Student: The target is a DNA-binding protein, or possibly one domain of it: MDDIFKKLSDWIREQIESVTNDIVRLKTEELNATLWTREEVCNKMNLSPTTFDNYYRYDPTFPKELPAKRWKKAEVLAWLNGNY

The starting binder is an antibody Fv: VH: EVQLQESGPSLVKPSQTLSLTCSVTGDSVTSNAWSWIRKFPGNKLEYMGYITRNGSTTYHPSLKSRISITRDTSKNQYYLQLNSVTTEDTATYYCARLNGEYWGQGTSVTVSS VL: DIVLTQSPATLSVTPGDSVSLSCRASQSVDGGLHWYQQKSHESPRLLIKYATILMSGIPSRFSGSGSGTDFTLSINSVETEDFGMYFCQQLWDQPLTFGGGTKLEIK

Predicted structure:
Amino acid sequence: MDDIFKKLSDWIREQIESVTNDIVRLKTEELNATLWTREEVCNKMNLSPTTFDNYYRYDPTFPKELPAKRWKKAEVLAWLNGNY
Amino acid sequence: EVQLQESGPSLVKPSQTLSLTCSVTGDSVTSNAWSWIRKFPGNKLEYMGYITRNGSTTYHPSLKSRISITRDTSKNQYYLQLNSVTTEDTATYYCARLNGEYWGQGTSVTVSS
Amino acid sequence: DIVLTQSPATLSVTPGDSVSLSCRASQSVDGGLHWYQQKSHESPRLLIKYATILMSGIPSRFSGSGSGTDFTLSINSVETEDFGMYFCQQLWDQPLTFGGGTKLEIK
């Protein structure tokens, strides 16, 4: 009786963990694929473009600017959270 | 009012490790990124590397195998270690905040037998 | 590595002259360039950040211009305290690099 409930509980946990891992993976893939324009970066940071250029754009710790003036969304968010 | 001060030996023998300390006042070593820069005889400047707010380091590729930059938040200091020095490492060593606004006074290090 | 080439290597002037110092990058650094002054026995002093922004406490006779590969530091009416070394530094790409310097000396 207790063994049956444990097996069911373990199976339910495994299904939840599997779905959770899939969701995390898909969100991570979406985040890593997104490139922001300068305007989008400035909007996220609540900055004017001039302030962004004067204080952040050329900071070597800030995410590297990609061709066509693009930034990886994931890196900008990590930088804002202090994770770089 | 941010102030940086280098300290360490002025003479190091070849093959030894150069160890320098930068003492920071007026700012926290965890609130900014902090650099080591050196000036060779002949006025050539080299950006050796830096440590960021979260403790990640970036090093000049030519030094990557023998450089280490670390910090001690309780002492508000950060450090340079340069292993296996040669006479070509003779230079004035500066600590600086990454943005270039604040520099230490510099410390002259000679590598000689 | 991005190589910064400063010219001239030495510039001899009389106080009161206006001068321009050149820094040329081997590839675009956009606006990621600093200008420093270093006098004998002193630490570098940041004059201009990000190509054009005059730092607080720096005399208004100093100005910076340029973007991409060609940058200029201008000194309008050189004063005797302006003599010394001038370096550019790029912050665009790793490794961060300096120019070879321009020595500003009295004629």
């Amino acid at each position: 009786m207790d063994d049956i409930f444990k097996k069911l509980s373990d199976w339910i946990r495994e299904q939840i963990e599997s779905v959770t891992n899939d969701i995390v993976r898909l969100k991570t893939e979406e985040l890593n694929a997104t490139l922001w324009t300068r305007e989008e970066v400035c909007n996220k940071m609540n900055l004017s473009p001039t302030t962004f250029d004067n204080y952040y754009r050329y900071d070597p710790t800030f995410p590297k600017e990609l061709p066509a003036k693009r930034w990886k969304k994931a890196e900008v968010l990590a930088w804002l959270n202090g994770n770089y | 009012e941010v102030q940086l001060q280098e300290s360490g030996p002025s003479l190091v023998k070849p093959s030894q490790t150069l160890s320098l300390t930068c003492s920071v006042t007026g700012d926290s070593v965890t609130s900014n990124a902090w650099s080591w820069i050196r000036k060779f005889p002949g006025n050539k400047l080299e950006y050796m590397g830096y440590i960021t707010r979260n403790g990640s380091t970036t090093y000049h590729p030519s030094l990557k195998s023998r450089i280490s930059i670390t910090r001690d938040t309780s002492k508000n200091q950060y450090y340079l270690q340069l292993n296996s020095v040669t006479t070509e490492d003779t230079a004035t060593y500066y600590c600086a905040r990454l943005n270039g606004e604040y520099w230490g006074q510099g410390t002259s290090v000679t590598v000689s037998s | 590595d991005i190589v910064l080439t400063q010219s001239p290597a030495t510039l001899s002037v009389t106080p009161g002259d206006s001068v321009s110092l050149s820094c040329r990058a081997s590839q675009s650094v956009d606006g990621g360039l600093h200008w420093y002054q270093q006098k004998s026995h002193e630490s570098p002093r940041l004059l201009i950040k990000y190509a054009t922004i005059l730092m607080s406490g720096i005399p208004s006779r100093f100005s910076g211009s340029g973007s991409g590969t060609d940058f200029t530091l201008s000194i309008n009416s050189v004063e005797t305290e302006d003599f010394g070394m001038y370096f550019c530094q790029q912050l665009w790409d790793q490794p961060l690099t300096f120019g070879g310097g321009t020595k500003l000396e009295i004629k």

Where do they meet?

Tutor: The site spans target Asp53, Asn54, Tyr55 and Trp79 in helices, and Arg57, Tyr58, Pro60, Thr61, Lys64, Glu65, Gly82, Asn83 and Tyr84 in loops. Binder residues carry HC or LC, for heavy or light chain; unlabelled residues are the target's. Numbering is sequential along each chain. Every structure and binding outcome here is computed, not measured.

Student: Is HC Ser56 to Trp, with LC Trp92 to Leu, likely to hurt the interaction?

Tutor: Yes, it is predicted to hurt badly. In the parent, our best design so far, LC Trp92 rests against Tyr58 and Glu65, while HC Ser56 has no steady partner. Leucine may cover that patch poorly, but this candidate has no reliable pose, and either change could be responsible.

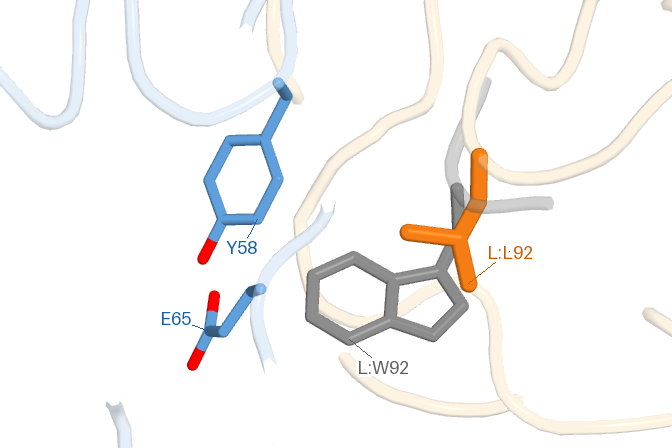
LC Trp92 to Leu, with the old side chain gray, the new one orange, and target Tyr58 and Glu65 blue. These views use one predicted model apiece and draw its polar contacts as dashes; the text counts only contacts that most of the models share.

Student: With HC Arg53 to Gly and LC Leu96 to Pro, is binding tightened or loosened?

Tutor: Greatly loosened, by the look of the prediction. HC Arg53 touches and hydrogen-bonds to Tyr84 in the parent, and LC Leu96 meets Pro60. Glycine and proline remove those side chains and could reshape the loops, though the new arrangement is too uncertain to read.

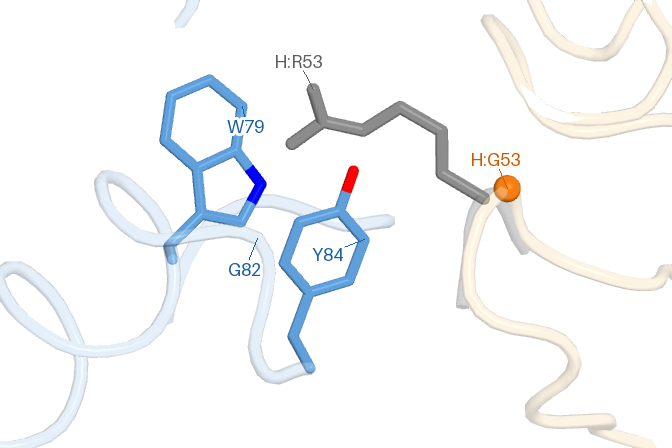
HC Arg53 to Gly, laid onto the parent's pose, with target Trp79, Gly82 and Tyr84.

Student: HC Thr52 to Lys and LC Gly31 to Lys: keep or toss?

Tutor: Keep; predicted binding improves, making this the parent. HC Lys52 retains the contact with Tyr84 and also reaches Thr61. LC Lys31 trades a backbone hydrogen bond to Tyr58 for packing against it. Neither forms a salt bridge, so their long carbon chains may matter more than their charge.

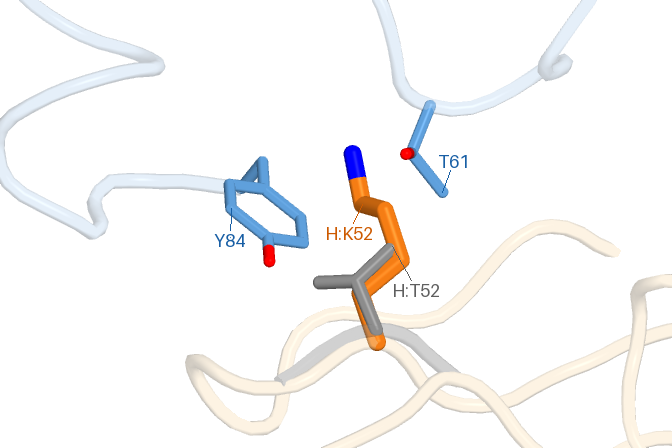
HC Thr52 to Lys, beside target Thr61 and Tyr84.

Student: Would HC Leu98 to Val with LC Asp93 to Leu hurt?

Tutor: No, it is expected to help, and both carry forward. HC Val98 adds Thr61 to the existing Pro60 contact, while LC Leu93 gives up a salt bridge and only grazes Lys64. Elsewhere, HC Tyr50 gains Thr61 and HC Arg53 gains Trp79. Perhaps the heavy chain settles closer, outweighing the lost charge pair.

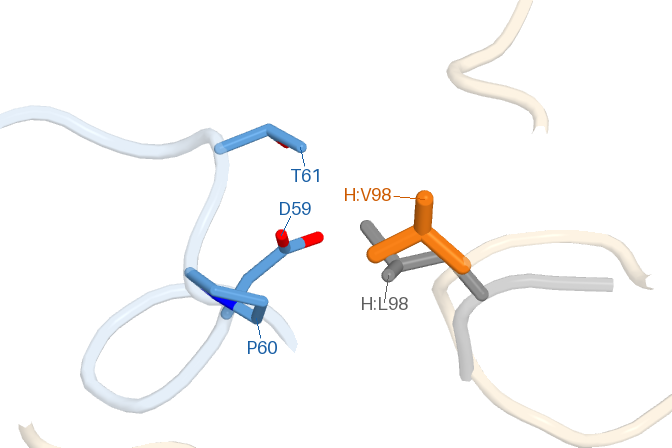
HC Leu98 to Val, near target Asp59, Pro60 and Thr61.

Student: Do HC Asn54 to Phe and LC Trp92 to Tyr tighten or loosen binding?

Tutor: They loosen it sharply in the model. HC Asn54 lies against Asn83 and Tyr84 and hydrogen-bonds to the Asn83 backbone; phenylalanine's ring cannot make that bond and meets Gly82 instead. LC Tyr92 gains a backbone hydrogen bond with Lys64 but loses tryptophan's packing against Tyr58 and Glu65. LC Asp30 also loses its hydrogen bond to Tyr58.

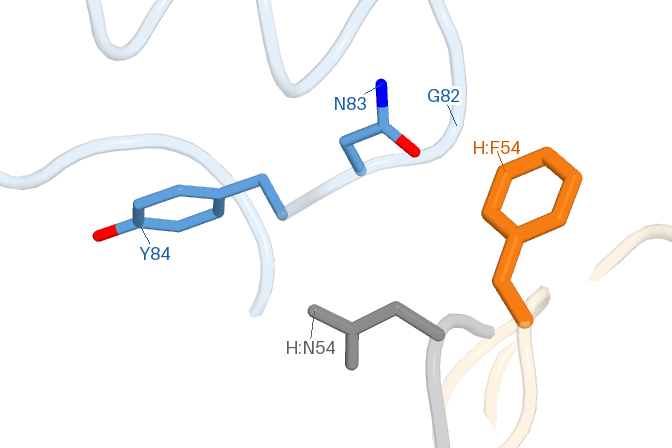
HC Asn54 to Phe, with target Gly82, Asn83 and Tyr84.

Student: Keep or toss LC Tyr50 to Leu with LC Leu91 to Tyr?

Tutor: Toss; computed binding worsens. LC Leu50 still touches Asn54 and Tyr58 but lacks tyrosine's hydrogen bond to the Asp59 backbone. LC Tyr91 meets Tyr58 instead of Pro60, and LC Ile53 leaves Asn54. Any of these losses could contribute.

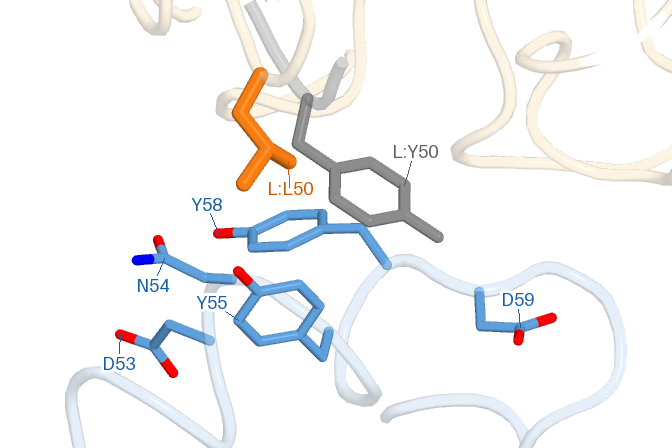
LC Tyr50 to Leu, near target Asn54, Tyr58 and Asp59.

Student: Is HC Val98 to Arg with LC Tyr50 to Phe likely to do harm?

Tutor: Yes, the predicted harm is large. HC Arg98 adds a salt bridge to Asp59 and a hydrogen bond to Thr61. LC Phe50 loses the Asp59 backbone bond but extends its packing to Tyr55 and Asp59. These richer contacts don't explain the drop, though confining a large charged group may be costly.

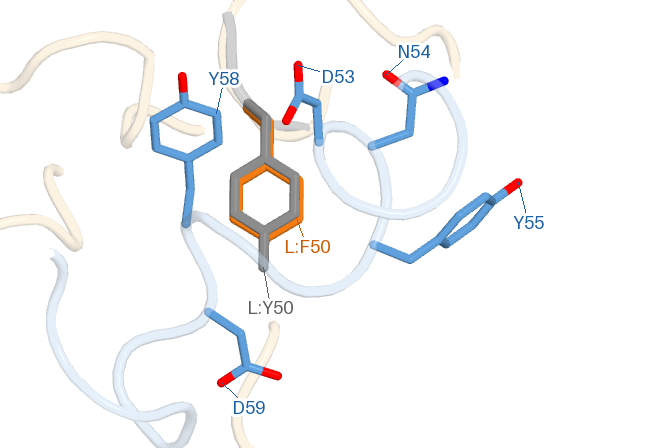
LC Tyr50 to Phe, with target Asn54, Tyr55, Tyr58 and Asp59.

Student: With HC Val98 to Leu and LC Lys31 to Gly, is binding tighter or looser?

Tutor: Looser, as modelled. Both restore starting residues: HC Leu98 holds Pro60 but misses Thr61, and LC Gly31 hardly reaches Tyr58. HC Tyr50 also leaves Thr61, and HC Asn54 loses its Asn83 bond. That supports the parent's pair without separating their contributions.

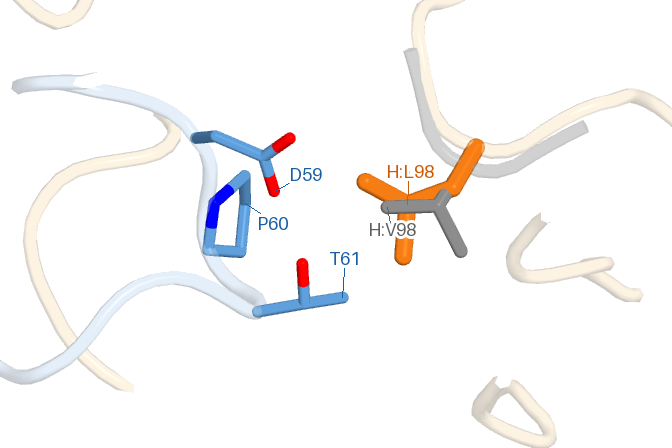
HC Val98 to Leu, beside target Asp59, Pro60 and Thr61.

Student: HC Arg53 to Ile and LC Leu91 to Met: keep or toss?

Tutor: Toss; predicted binding falls steeply. HC Arg53 lies against Trp79 and hydrogen-bonds to its backbone, whereas the shorter, nonpolar isoleucine merely brushes Gly82. LC Lys49 also loses its bond to the Asn54 backbone. LC Met91 retains Pro60, although that doesn't prove it harmless.

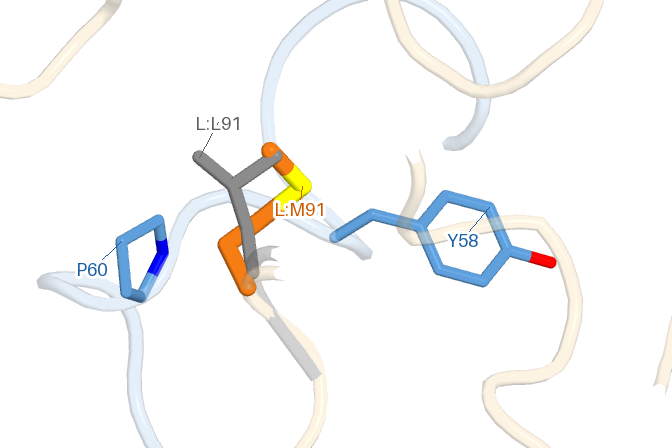
LC Leu91 to Met, near target Tyr58 and Pro60.

Student: Would LC Tyr50 to Trp and LC Leu91 to Ile hurt the interaction?

Tutor: Yes, severely, according to the prediction. The parent's residues cover Asn54, Tyr58 and Pro60. A larger ring and an earlier-branching side chain might fit there poorly, but no trustworthy pose emerges to show it.

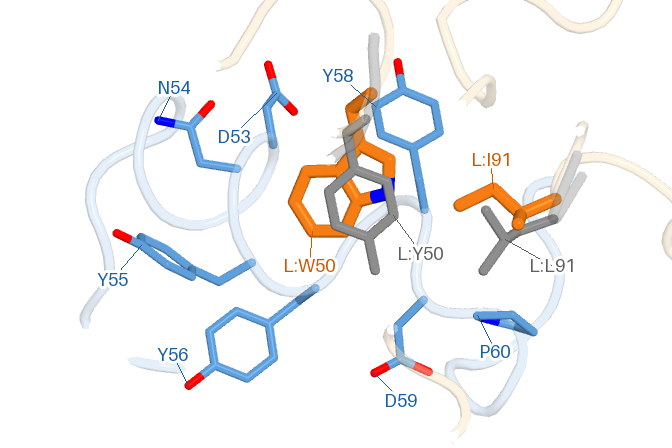
LC Tyr50 to Trp and LC Leu91 to Ile, with target Asn54, Tyr58, Asp59 and Pro60.

Student: With LC Tyr50 to Val and LC Leu93 to Tyr, is binding tightened or loosened?

Tutor: Tightened, by the look of the model, and this becomes the parent. LC Val50 keeps only Tyr58, surrendering Asn54 and the Asp59 bond. LC Tyr93 packs against Lys64, which leucine scarcely reaches, and LC Trp92 gains a backbone hydrogen bond there. A ring lying along lysine's carbon chain plausibly repays the losses.

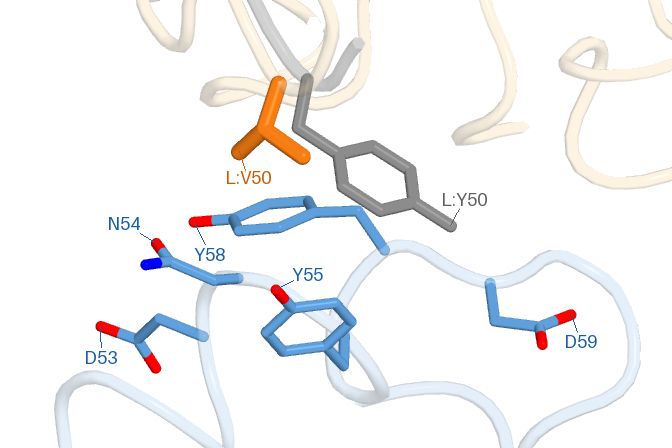
LC Tyr50 to Val, beside target Asn54, Tyr58 and Asp59.

Student: Keep or toss HC Tyr50 to Glu with HC Val98 to Tyr?

Tutor: Toss; expected binding is much weaker. In this parent, HC Tyr50 meets Thr61 and HC Val98 meets Pro60. Added charge and bulk may disrupt that patch, but the candidate cannot be placed with confidence.

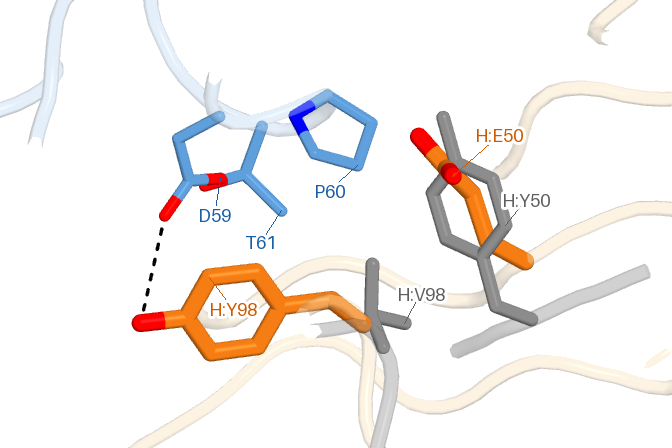
HC Val98 to Tyr and HC Tyr50 to Glu, near target Asp59, Pro60 and Thr61.

Student: Are LC Gly32 to Asp and LC Tyr93 to Trp likely to hurt?

Tutor: Yes, the computed loss is large. LC Asp32 contacts Tyr58 more fully than glycine, and LC Trp93 still meets Lys64, so the contacts offer no clear cause. Another acid near LC Asp30, itself close to Glu65, might be unfavorable.

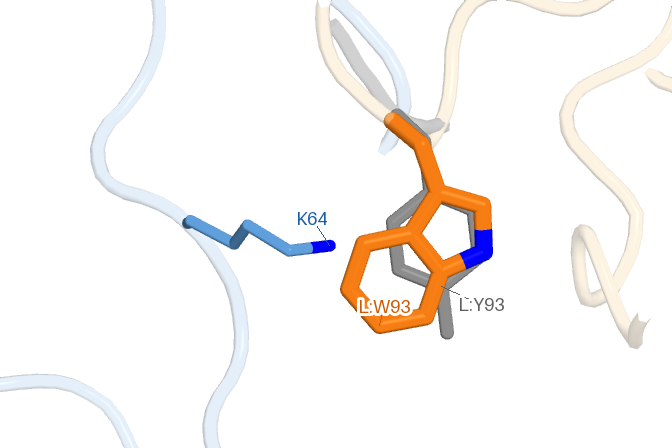
LC Tyr93 to Trp, beside target Lys64.

Student: HC Tyr50 to Asn with LC Val50 to Lys: tighter or looser?

Tutor: Far looser, the prediction says. The changes remove a ring from Thr61 and put a charge where valine touches Tyr58. Both could spoil packing, though there is no dependable pose to inspect.

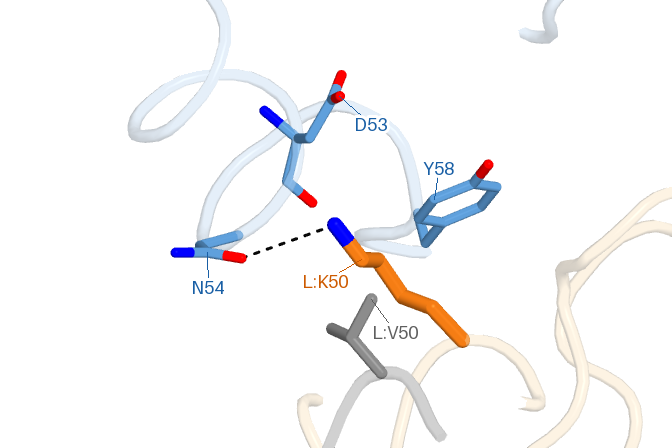
LC Val50 to Lys, with target Asp53, Asn54 and Tyr58.

Student: HC Lys52 to Met and HC Arg53 to Ser: keep or toss?

Tutor: Toss; modelled binding worsens. HC Met52 preserves the Thr61 contact. HC Ser53 abandons Trp79 for hydrogen bonds to Asn83 and the Gly82 backbone, while HC Asn54 slips off Asn83. The new bonds may only partly replace arginine's hold.

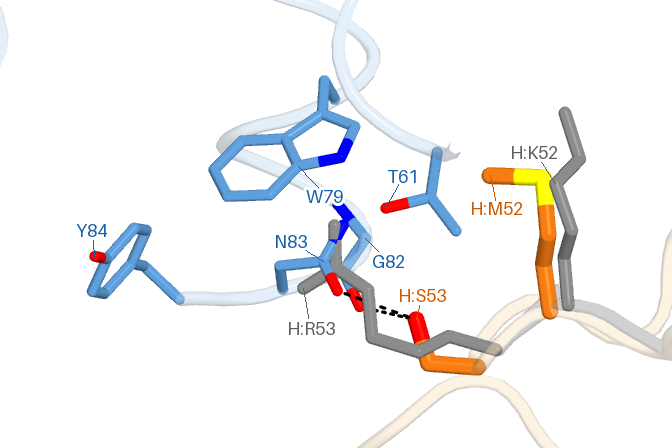
HC Arg53 to Ser and HC Lys52 to Met, with target Thr61, Trp79, Gly82 and Asn83.

Student: Would HC Lys52 to Asp with LC Val50 to Tyr hurt?

Tutor: Yes, it is predicted to hurt greatly. HC Asp52 keeps Thr61 and hydrogen-bonds to Tyr84, and LC Tyr50 recovers Asn54 and the Asp59 bond. However, HC Val98 leaves Pro60 and HC Asn54 leaves Asn83. That packing may outweigh the gains, but the contacts don't settle it.

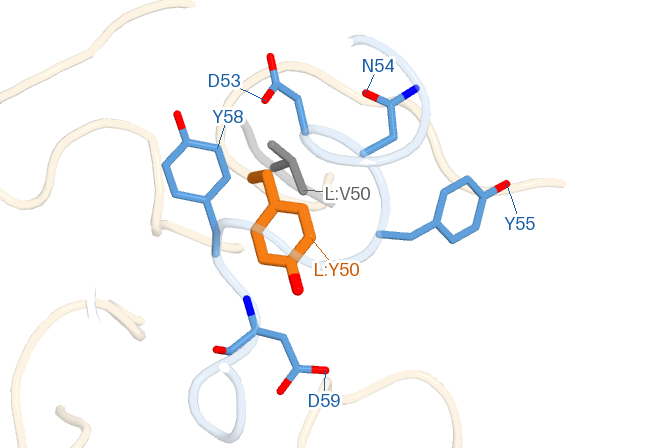
LC Val50 to Tyr, near target Asn54, Tyr58 and Asp59.

Student: Do LC Gly32 to Tyr and LC Leu91 to Met tighten or loosen binding?

Tutor: They loosen predicted binding a great deal. LC Met91 stays on Pro60. LC Tyr32 presses against Tyr58, which glycine only skims, but LC Asp30 and LC Trp92 both lose Tyr58, the latter gaining packing against Lys64. The new ring seems to displace useful neighbors.

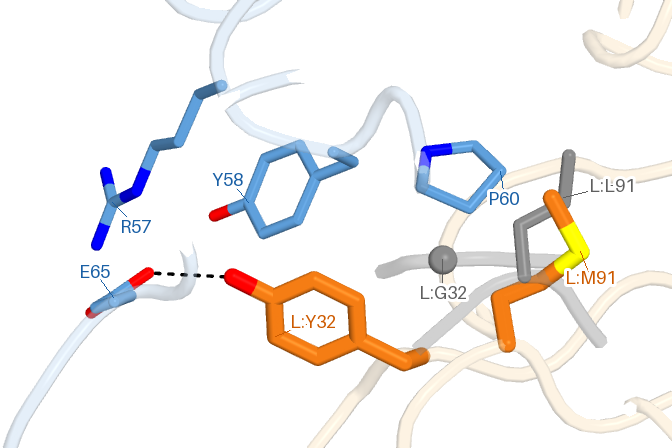
LC Gly32 to Tyr and LC Leu91 to Met, with target Arg57, Tyr58, Pro60 and Glu65.

Student: Which design comes out best overall?

Tutor: The current parent, carrying HC Lys52, HC Val98, LC Lys31, LC Val50 and LC Tyr93. Its interface is confidently modelled, and it is predicted to bind far better than the start: VH: EVQLQESGPSLVKPSQTLSLTCSVTGDSVTSNAWSWIRKFPGNKLEYMGYIKRNGSTTYHPSLKSRISITRDTSKNQYYLQLNSVTTEDTATYYCARVNGEYWGQGTSVTVSS VL: DIVLTQSPATLSVTPGDSVSLSCRASQSVDKGLHWYQQKSHESPRLLIKVATILMSGIPSRFSGSGSGTDFTLSINSVETEDFGMYFCQQLWYQPLTFGGGTKLEIK

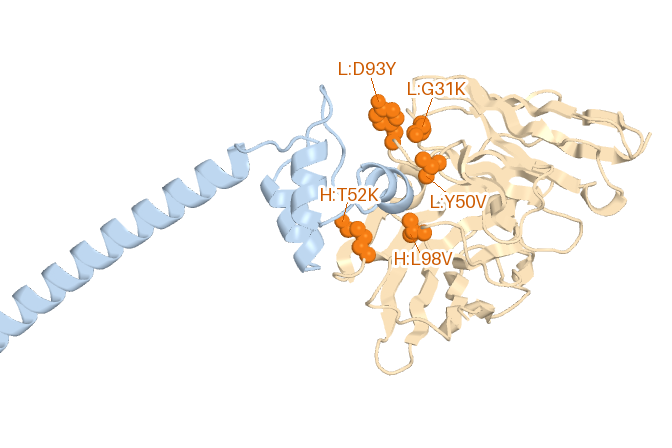
The final complex, with the target pale blue, the binder pale orange and side chains that differ from the start as orange spheres.

Student: So what does this target want from a binder?

Tutor: The predictions favor close packing around Tyr58, Pro60 and Thr61. Tyr58 takes a broad ring at LC Trp92, a hydrogen-bonding partner at LC Asp30, and packing from LC Lys31 and LC Val50. Pro60 suits aliphatic LC Leu91, LC Leu96 and compact HC Val98, while Thr61 takes aromatic HC Tyr50 and long HC Lys52. Around them, the models favor LC Tyr93's ring against Lys64, a long hydrogen-bond donor at HC Arg53 for Trp79, and small, polar HC Asn54 beside Asn83.

They disfavor bulk at HC Val98 or LC Gly32, stripping the ring from HC Tyr50, and replacing HC Arg53, LC Leu91 or LC Trp92, although paired changes leave each preference an inference. Above all, they argue against sacrificing established packing for an extra polar bond.